Student: The target is a sporulation initiation factor Spo0A C-terminal domain-containing protein from Agathobaculum: MDENMNKDDFMNDLYDYLWMPENEQGALYLHQNILFGRAADEEKIACATLPYLFRLGITPQMRGYEILCRAVILYLLDGIQNSTHLALLMTIAVERGTSLASVERACAAAVRYAWNEGYMSADDEGPDAITFREMPTVTQFIDCLAAAVRSKLGDEIKL

The starting nanobody is: QVQLVESGGGLVQAGGSLRLSCAASGSISDFFFIGWYRQAPGKQRELVAVIFNNGTTGYADSVEGRSTISSDNAKNTVYLQLSSLKPEDTAVYYCNAARADDPNSLDVEEYWGQGTQVTVSS

Co-folded model of the target and the binder:
Amino acid sequence: MDENMNKDDFMNDLYDYLWMPENEQGALYLHQNILFGRAADEEKIACATLPYLFRLGITPQMRGYEILCRAVILYLLDGIQNSTHLALLMTIAVERGTSLASVERACAAAVRYAWNEGYMSADDEGPDAITFREMPTVTQFIDCLAAAVRSKLGDEIKL
Amino acid sequence: QVQLVESGGGLVQAGGSLRLSCAASGSISDFFFIGWYRQAPGKQRELVAVIFNNGTTGYADSVEGRSTISSDNAKNTVYLQLSSLKPEDTAVYYCNAARADDPNSLDVEEYWGQGTQVTVSS
């Protein structure tokens, strides 16, 4: 990792990745025409979540990447409807047409990878770090990730 | 200890309808969710529909608008109504249920039925 890359450059690279070139006008249209309400809030949460995941080495190649991002969105926007971790993950399993066990395994694999690579170490170097003294459970990780994203967004969305 | 028994499968022509039943040996109100999966030859098992203990339901995209899941707590039975059936709906359909003492612990007890065959002819 180039330690001289500033955060703005990293965020711009991340943003370019999220908006595929071949869908650029479609993505812009969606952003401009449905900015209000649920879709705009989901986009803000996703954009705030991805830097944490990438810093942890959790990237689109992992099944857990999309599942964890979706979990944070549902956690922050549908907390009343998804008041338990079981309900949260089963909702994602329904959306993906798969089992709860498959969803849980994908999340656990991503968390274990980030832990084993040392990306959750107490030697963190910034405000976007998520650290643990012991390898977290999937539920502990999701709670901590959602809390970090909520703190970063503040009043930008109605939570 | 808890047994799930599916019924209602069979041979049906395309455009037809079937109602699948999943009878539980115990109270279905004790499960966090009860649902239906299906597995076609050579494919992975996929979710069809689920009903949660609070009464909310979920459906896979492939059956959205063509299916209804419901429960009858007095009979300890969950039903899946399938309509506008297509040859692609041909599969073994499995009932699945999960019991959880702590829904914030992802530690659940899952139960599966033996399956019932649905065959949709063109």

Where do they meet?

Tutor: On a largely helical target patch, with hydrophobic Leu86, Met90, Val94 and Leu100 bordered by polar Thr84, His85 and Glu104. Both chains are numbered sequentially, without antibody conventions. Every structure is computed, and every effect reflects how a prediction model rates the interface, not a measurement.

Student: Round one swaps Phe32Met and Asn104Asp. CDR1's Phe32 rests on target Leu86 and Ala87, while CDR3's Asn104 touches target Thr84 and hydrogen-bonds to His85. What happens?

Tutor: The predicted effect is strongly negative, with no reliable pose. Losing the ring or adding a charge could be responsible.

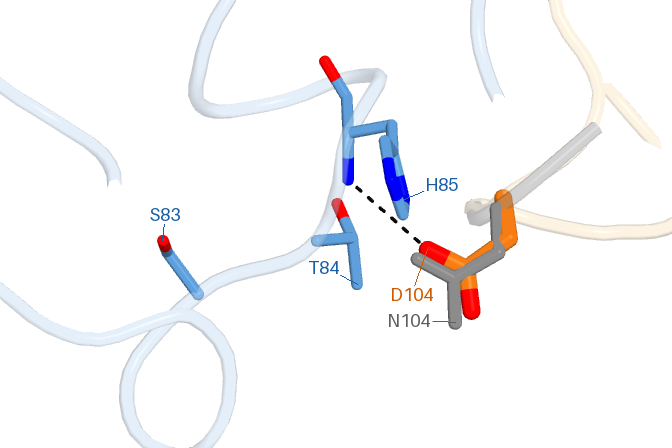
Asn104Asp beside target Ser83, Thr84 and His85, with old side chains gray, new ones orange and target residues blue. Throughout, dashed lines are the polar contacts of just the one model drawn; the text follows the consensus of the predictions, so the two can differ.

Student: What about Pro103Gln? This CDR3 proline touches target Thr84 and Leu86, with a backbone hydrogen bond to Leu86.

Tutor: It is predicted to be harmless but no gain, so proline stays. Glutamine keeps those contacts, probably because a bond between backbones needs no particular side chain.

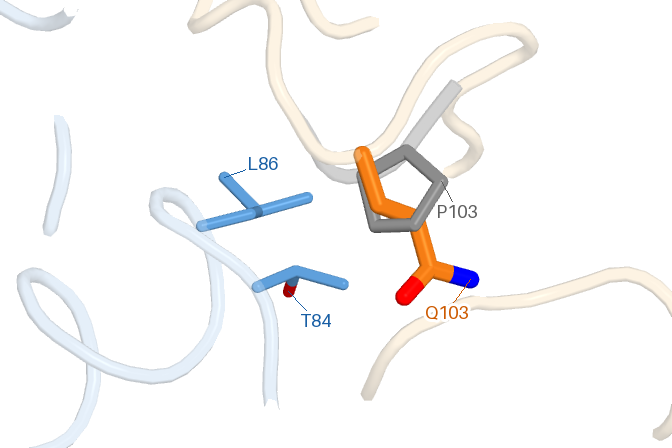
Pro103Gln with target Thr84 and Leu86.

Student: Next come Phe33Tyr and Arg99Lys. CDR1's Phe33 lies against target Met90, and CDR3's Arg99 has no steady partner.

Tutor: This is expected to be a stronger binder and becomes the current lead. Tyr33 reaches target Leu86 as well as Met90, and framework Leu47 picks up target Ala93. Lys99 makes no lasting contact, so tyrosine is the likelier contributor, though neither swap is isolated.

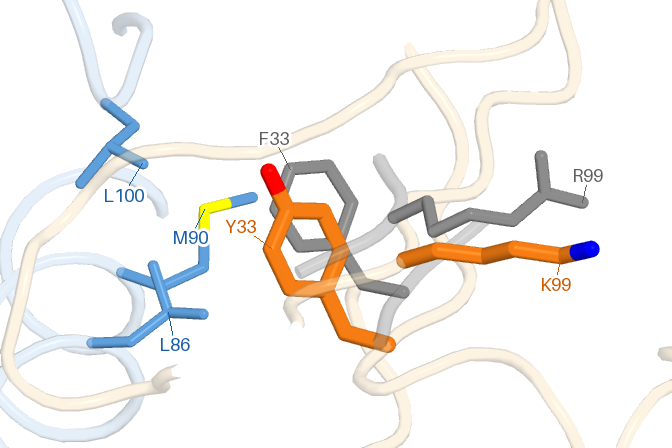
Phe33Tyr and Arg99Lys, shown with target Leu86, Met90 and Leu100.

Student: And Val50Gly with Phe52Leu in CDR2? Val50 covers target Met90 and Val94, and Phe52 covers target Ala87 and Met90.

Tutor: The variant is far less likely to bind, by the model, and has no dependable pose. Shrinking both side chains probably strips hydrophobic cover from target Met90.

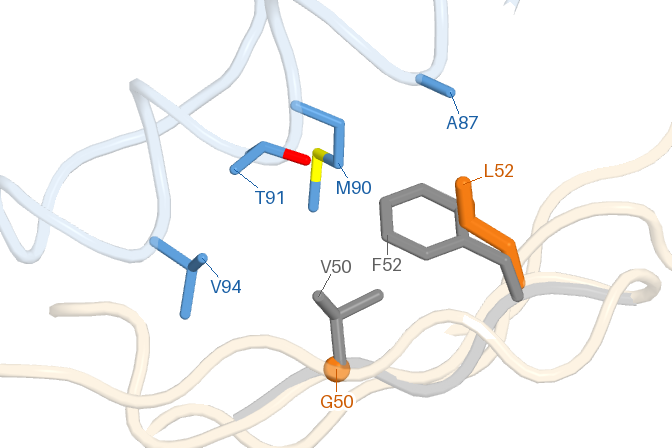
Val50Gly and Phe52Leu overlaid on the earlier pose, with target Ala87, Met90, Thr91 and Val94.

Student: Round five pairs Val50Ile with Tyr59Arg. Val50 has those same partners, and CDR2's Tyr59 grazes target Val94 and Glu95.

Tutor: The predicted effect is negative. Ile50 keeps target Met90 but loses Val94, which Arg59 only brushes. The binder's Tyr33 and Leu47 also lose packing, so either swap may shift how the hydrophobic surfaces meet.

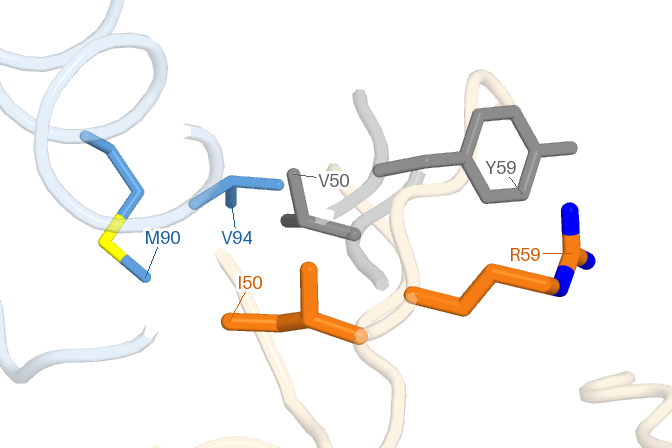
Val50Ile and Tyr59Arg with target Met90 and Val94.

Student: How about Phe32Val, Ala100Glu and Pro103Asn? Phe32 sits on target Leu86 and Ala87, CDR3's Ala100 skims Leu86, and Pro103 meets Thr84 and Leu86.

Tutor: That gives a weaker predicted binder. Val32 keeps its partners and adds target Thr84, and Glu100 hydrogen-bonds to the target backbone at His85 and Leu86. But Asn103 lets go, and Leu47 and Val50 lose contacts. The new bonds may come at the cost of the wider fit.

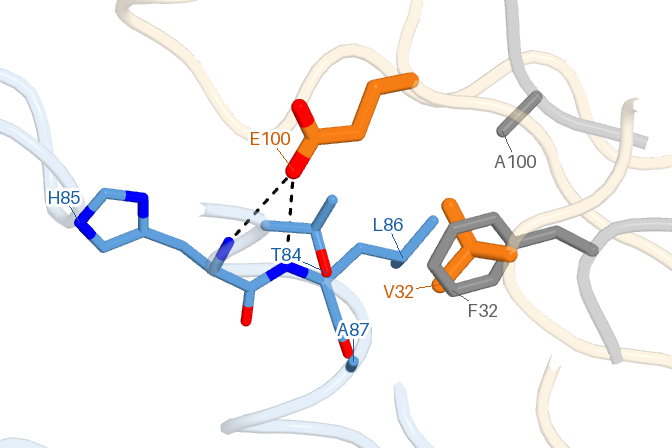
Phe32Val and Ala100Glu with target Thr84, His85, Leu86 and Ala87.

Student: Then Tyr33Phe with Tyr59Arg? Tyr33 spans target Leu86 and Met90, while Tyr59 lightly touches target Val94 and Glu95.

Tutor: The pair is predicted to be harmful. Phe33 retains only target Met90, Arg59 just grazes Val94, and Leu47 and Phe52 lose packing. That fits a preference for tyrosine at binder position 33, but Arg59, shared with round five, could also be the cause.

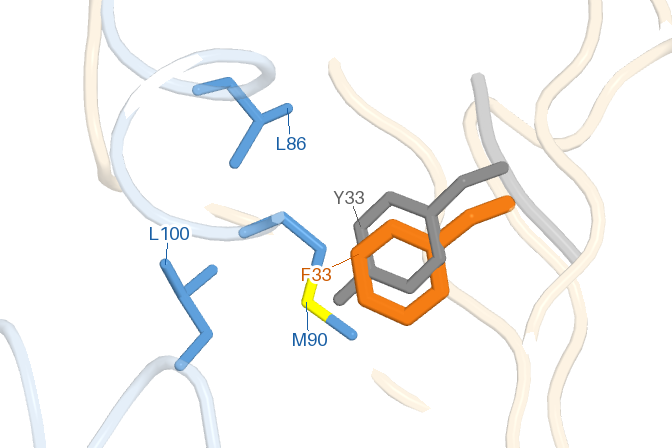
Tyr33Phe with target Leu86, Met90 and Leu100.

Student: Round eight brings Asn104Leu and Leu106Trp. Asn104 hydrogen-bonds to target His85, and CDR3's Leu106 nestles among target His85, Leu86, Leu89, Glu104 and Thr139.

Tutor: Binding becomes much less likely, by the model, and no convincing pose emerges. Leucine's side chain cannot hydrogen-bond, and tryptophan may overfill the pocket. Their effects cannot be separated.

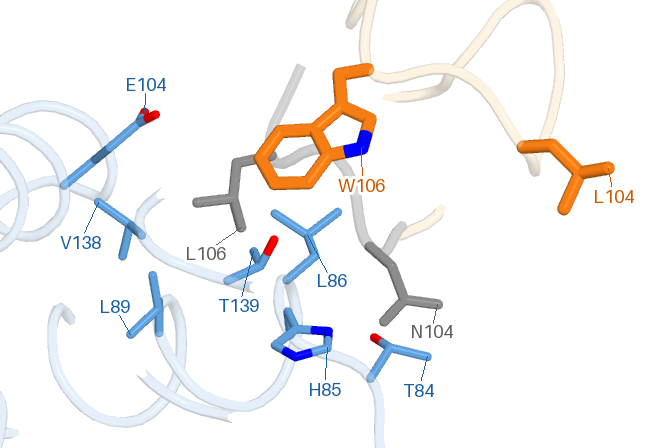
Asn104Leu and Leu106Trp overlaid on the earlier pose, with target His85, Leu86, Leu89, Glu104 and Thr139.

Student: What does Val108Ile do? This CDR3 valine leans on target Leu86 and Leu100.

Tutor: A weaker binder is expected. Isoleucine touches the same leucines, while Leu47 loses its backbone hydrogen bond to target Gly97. The branched side chain's extra carbon may nudge the binder without finding a new partner.

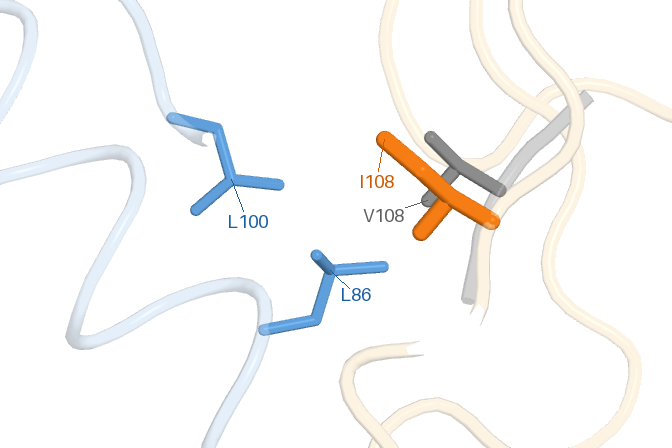
Val108Ile with target Leu86 and Leu100.

Student: And Val108Arg, replacing the same valine on those two target leucines?

Tutor: The predicted effect is positive, making this the current lead. Arg108 keeps both leucines and forms a salt bridge with target Glu104. Tyr33 gains target Leu100, and Leu47's backbone bond moves from target Gly97 to Thr98. Arginine probably suits this edge because its flexible stem covers hydrophobic surface while its charged tip reaches the acid.

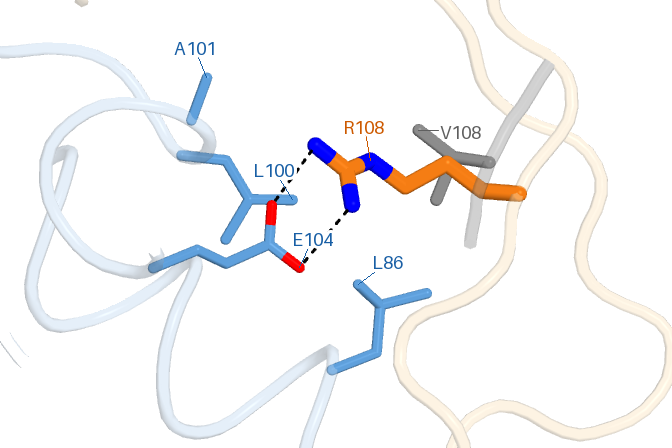
Val108Arg with target Leu86, Leu100, Ala101 and Glu104.

Student: Next is Val50Gly with Phe52Met. The old residues share target Met90, with Val50 also on Val94 and Phe52 on Ala87.

Tutor: This is expected to be a much weaker binder, without a trustworthy pose. Flexible methionine may poorly replace the ring, or glycine, also present in round four, may leave too large a gap.

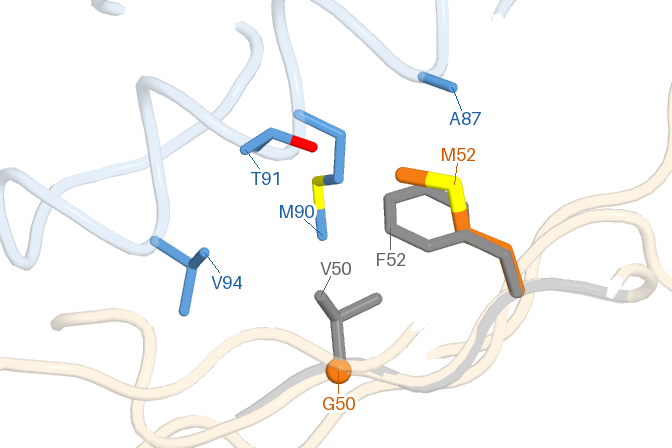
Val50Gly and Phe52Met overlaid on the earlier pose, with target Ala87, Met90, Thr91 and Val94.

Student: What about Ala100Gln alone? The binder's alanine only skims target Leu86.

Tutor: It is predicted to be very harmful, leaving the pose uncertain. The contacts don't explain this. Crowding is conceivable, but similarly sized glutamate kept a pose in round six, among different neighbors.

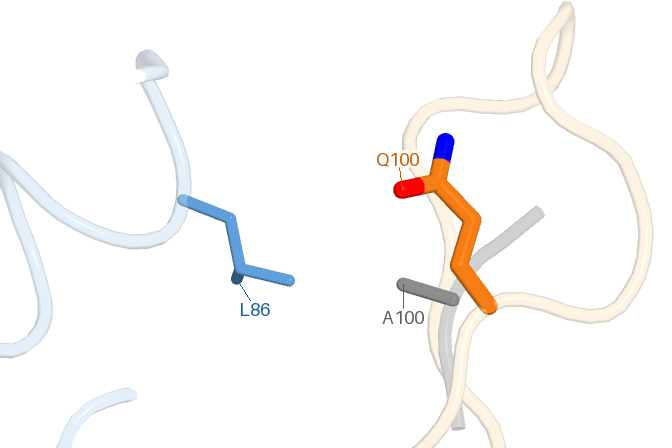
Ala100Gln overlaid on the earlier pose, with target Leu86.

Student: Round thirteen combines Phe52Leu, Asn104Gly and Arg108Phe. Phe52 covers target Ala87 and Met90, Asn104 bonds to target His85, and Arg108 joins the two target leucines and Glu104.

Tutor: The predicted effect is sharply negative. Leu52 hardly reaches target Met90, and Gly104 loses the hydrogen bonds. Phe108 touches the leucines plus target Ala101 and Glu104, but cannot form a salt bridge. These losses probably outweigh the added packing.

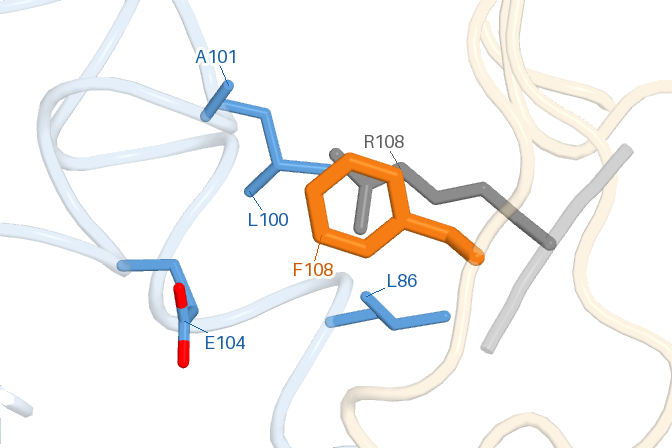
Arg108Phe with target Leu86, Leu100, Ala101 and Glu104.

Student: And Leu106Arg? The leucine sits among target His85, Leu86, Leu89, Glu104 and Thr139.

Tutor: By the model, it is far less likely to bind, and no pose is reliable. Despite target Glu104 nearby, this pocket seems too hydrophobic or tight for a long, charged side chain.

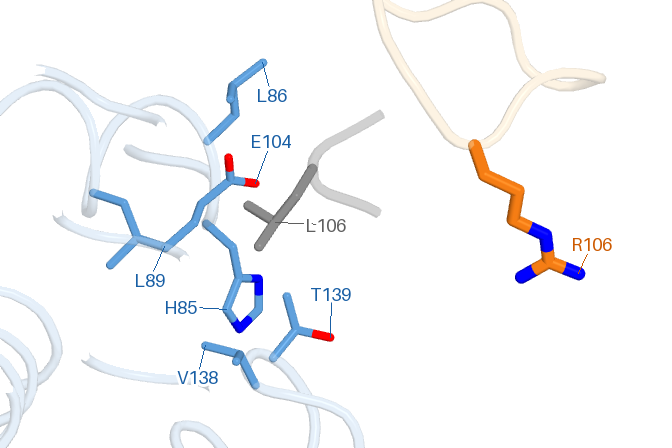
Leu106Arg overlaid on the earlier pose, with target His85, Leu86, Leu89, Glu104, Val138 and Thr139.

Student: How does Leu106Ser fare in that same pocket?

Tutor: Again, a much weaker binder is expected, with no settled pose. Small, polar serine probably leaves the pocket unfilled. Together, these single swaps suggest that leucine's size and hydrophobicity matter.

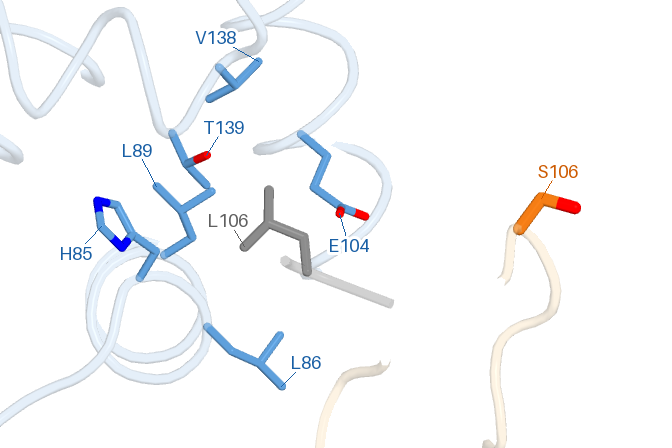
Leu106Ser overlaid on the earlier pose, with target His85, Leu86, Leu89, Glu104, Val138 and Thr139.

Student: What of Tyr33Ala, Val50Phe and Leu106Lys? Tyr33 touches target Leu86, Met90 and Leu100, Val50 meets Met90 and Val94, and Leu106 fills its pocket.

Tutor: The combination is predicted to be severely harmful, and no credible pose remains. It removes a ring, adds bulk against target Met90 and puts charge in the pocket, any of which might suffice.

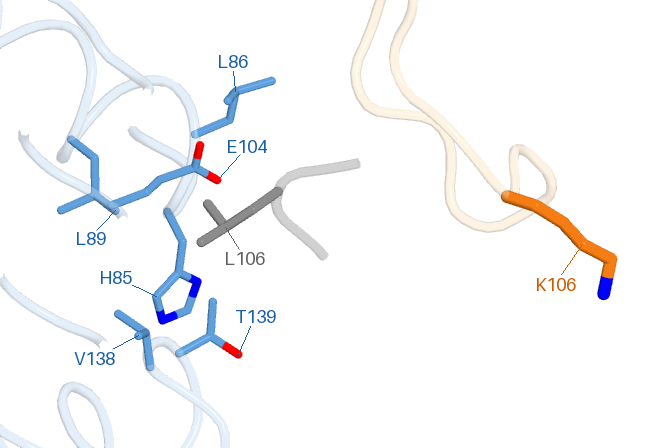
Leu106Lys overlaid on the earlier pose, with target His85, Leu86, Leu89, Glu104, Val138 and Thr139.

Student: Round seventeen has Gly58Lys, Lys99Arg and Asn104Ser. CDR2's Gly58 grazes target Val94, Lys99 has no steady partner, and Asn104 touches target Thr84 and hydrogen-bonds to His85.

Tutor: The predicted effect is positive, and all three are kept. Lys58 lies against target Thr91 and Val94, Ser104 bonds to His85 through its own backbone, and Arg99 still has no partner. Framework Tyr37 gains a hydrogen bond to the backbone of target Leu100. Lysine's stem may supply packing that glycine cannot, but no swap is isolated.

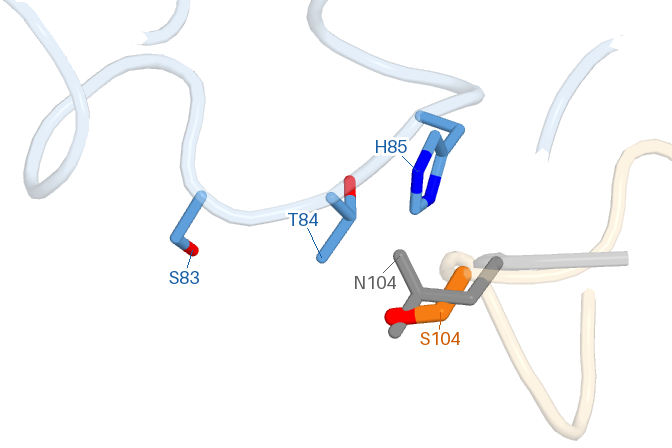
Asn104Ser with target Ser83, Thr84 and His85.

Student: Which design is best overall?

Tutor: That one, with this sequence: QVQLVESGGGLVQAGGSLRLSCAASGSISDFFYIGWYRQAPGKQRELVAVIFNNGTTKYADSVEGRSTISSDNAKNTVYLQLSSLKPEDTAVYYCNAARADDPSSLDREEYWGQGTQVTVSS

It carries Phe33Tyr, Gly58Lys, Asn104Ser and Val108Arg, with binder position 99 back to arginine. Its modelled interface is confident, and it is expected to be a far stronger binder than the start.

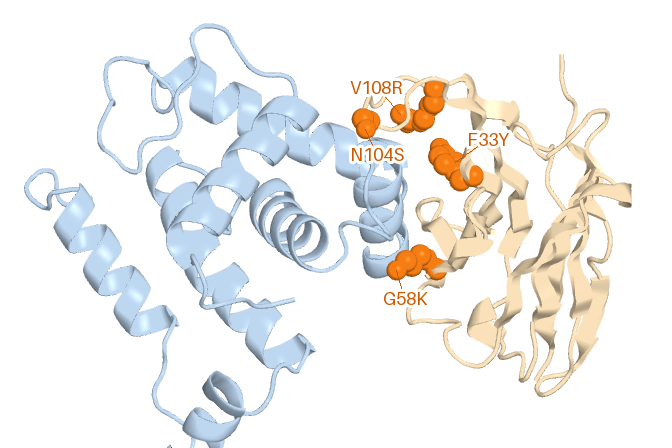
The final complex, with the target pale blue, the binder pale orange and side chains that differ from the start as orange spheres.

Student: So what does this target want from a binder?

Tutor: The predictions favor hydrophobic cover over target Leu86, Ala87, Met90 and Val94, supplied by aromatic Phe32, Tyr33 and Phe52 with aliphatic Leu47 and Val50. Lys58 extends that cover to target Thr91. Most evidence for these positions comes from combined swaps.

Single swaps speak more clearly in CDR3. They favor leucine at binder position 106, in the pocket beside target Leu86 and Leu89, and arginine at 108, where it can both pack and pair with target Glu104. Binder positions 103 and 104 hold target Leu86 and His85 through backbone hydrogen bonds, accepting proline or glutamine at the first and asparagine or serine at the second.

The predictions argue against charged or small polar residues at binder position 106, isoleucine at 108 and glutamine in place of Ala100. Less certainly, they disfavor arginine at 59 and trimming Val50 and Phe52 together, which probably uncovers target Met90.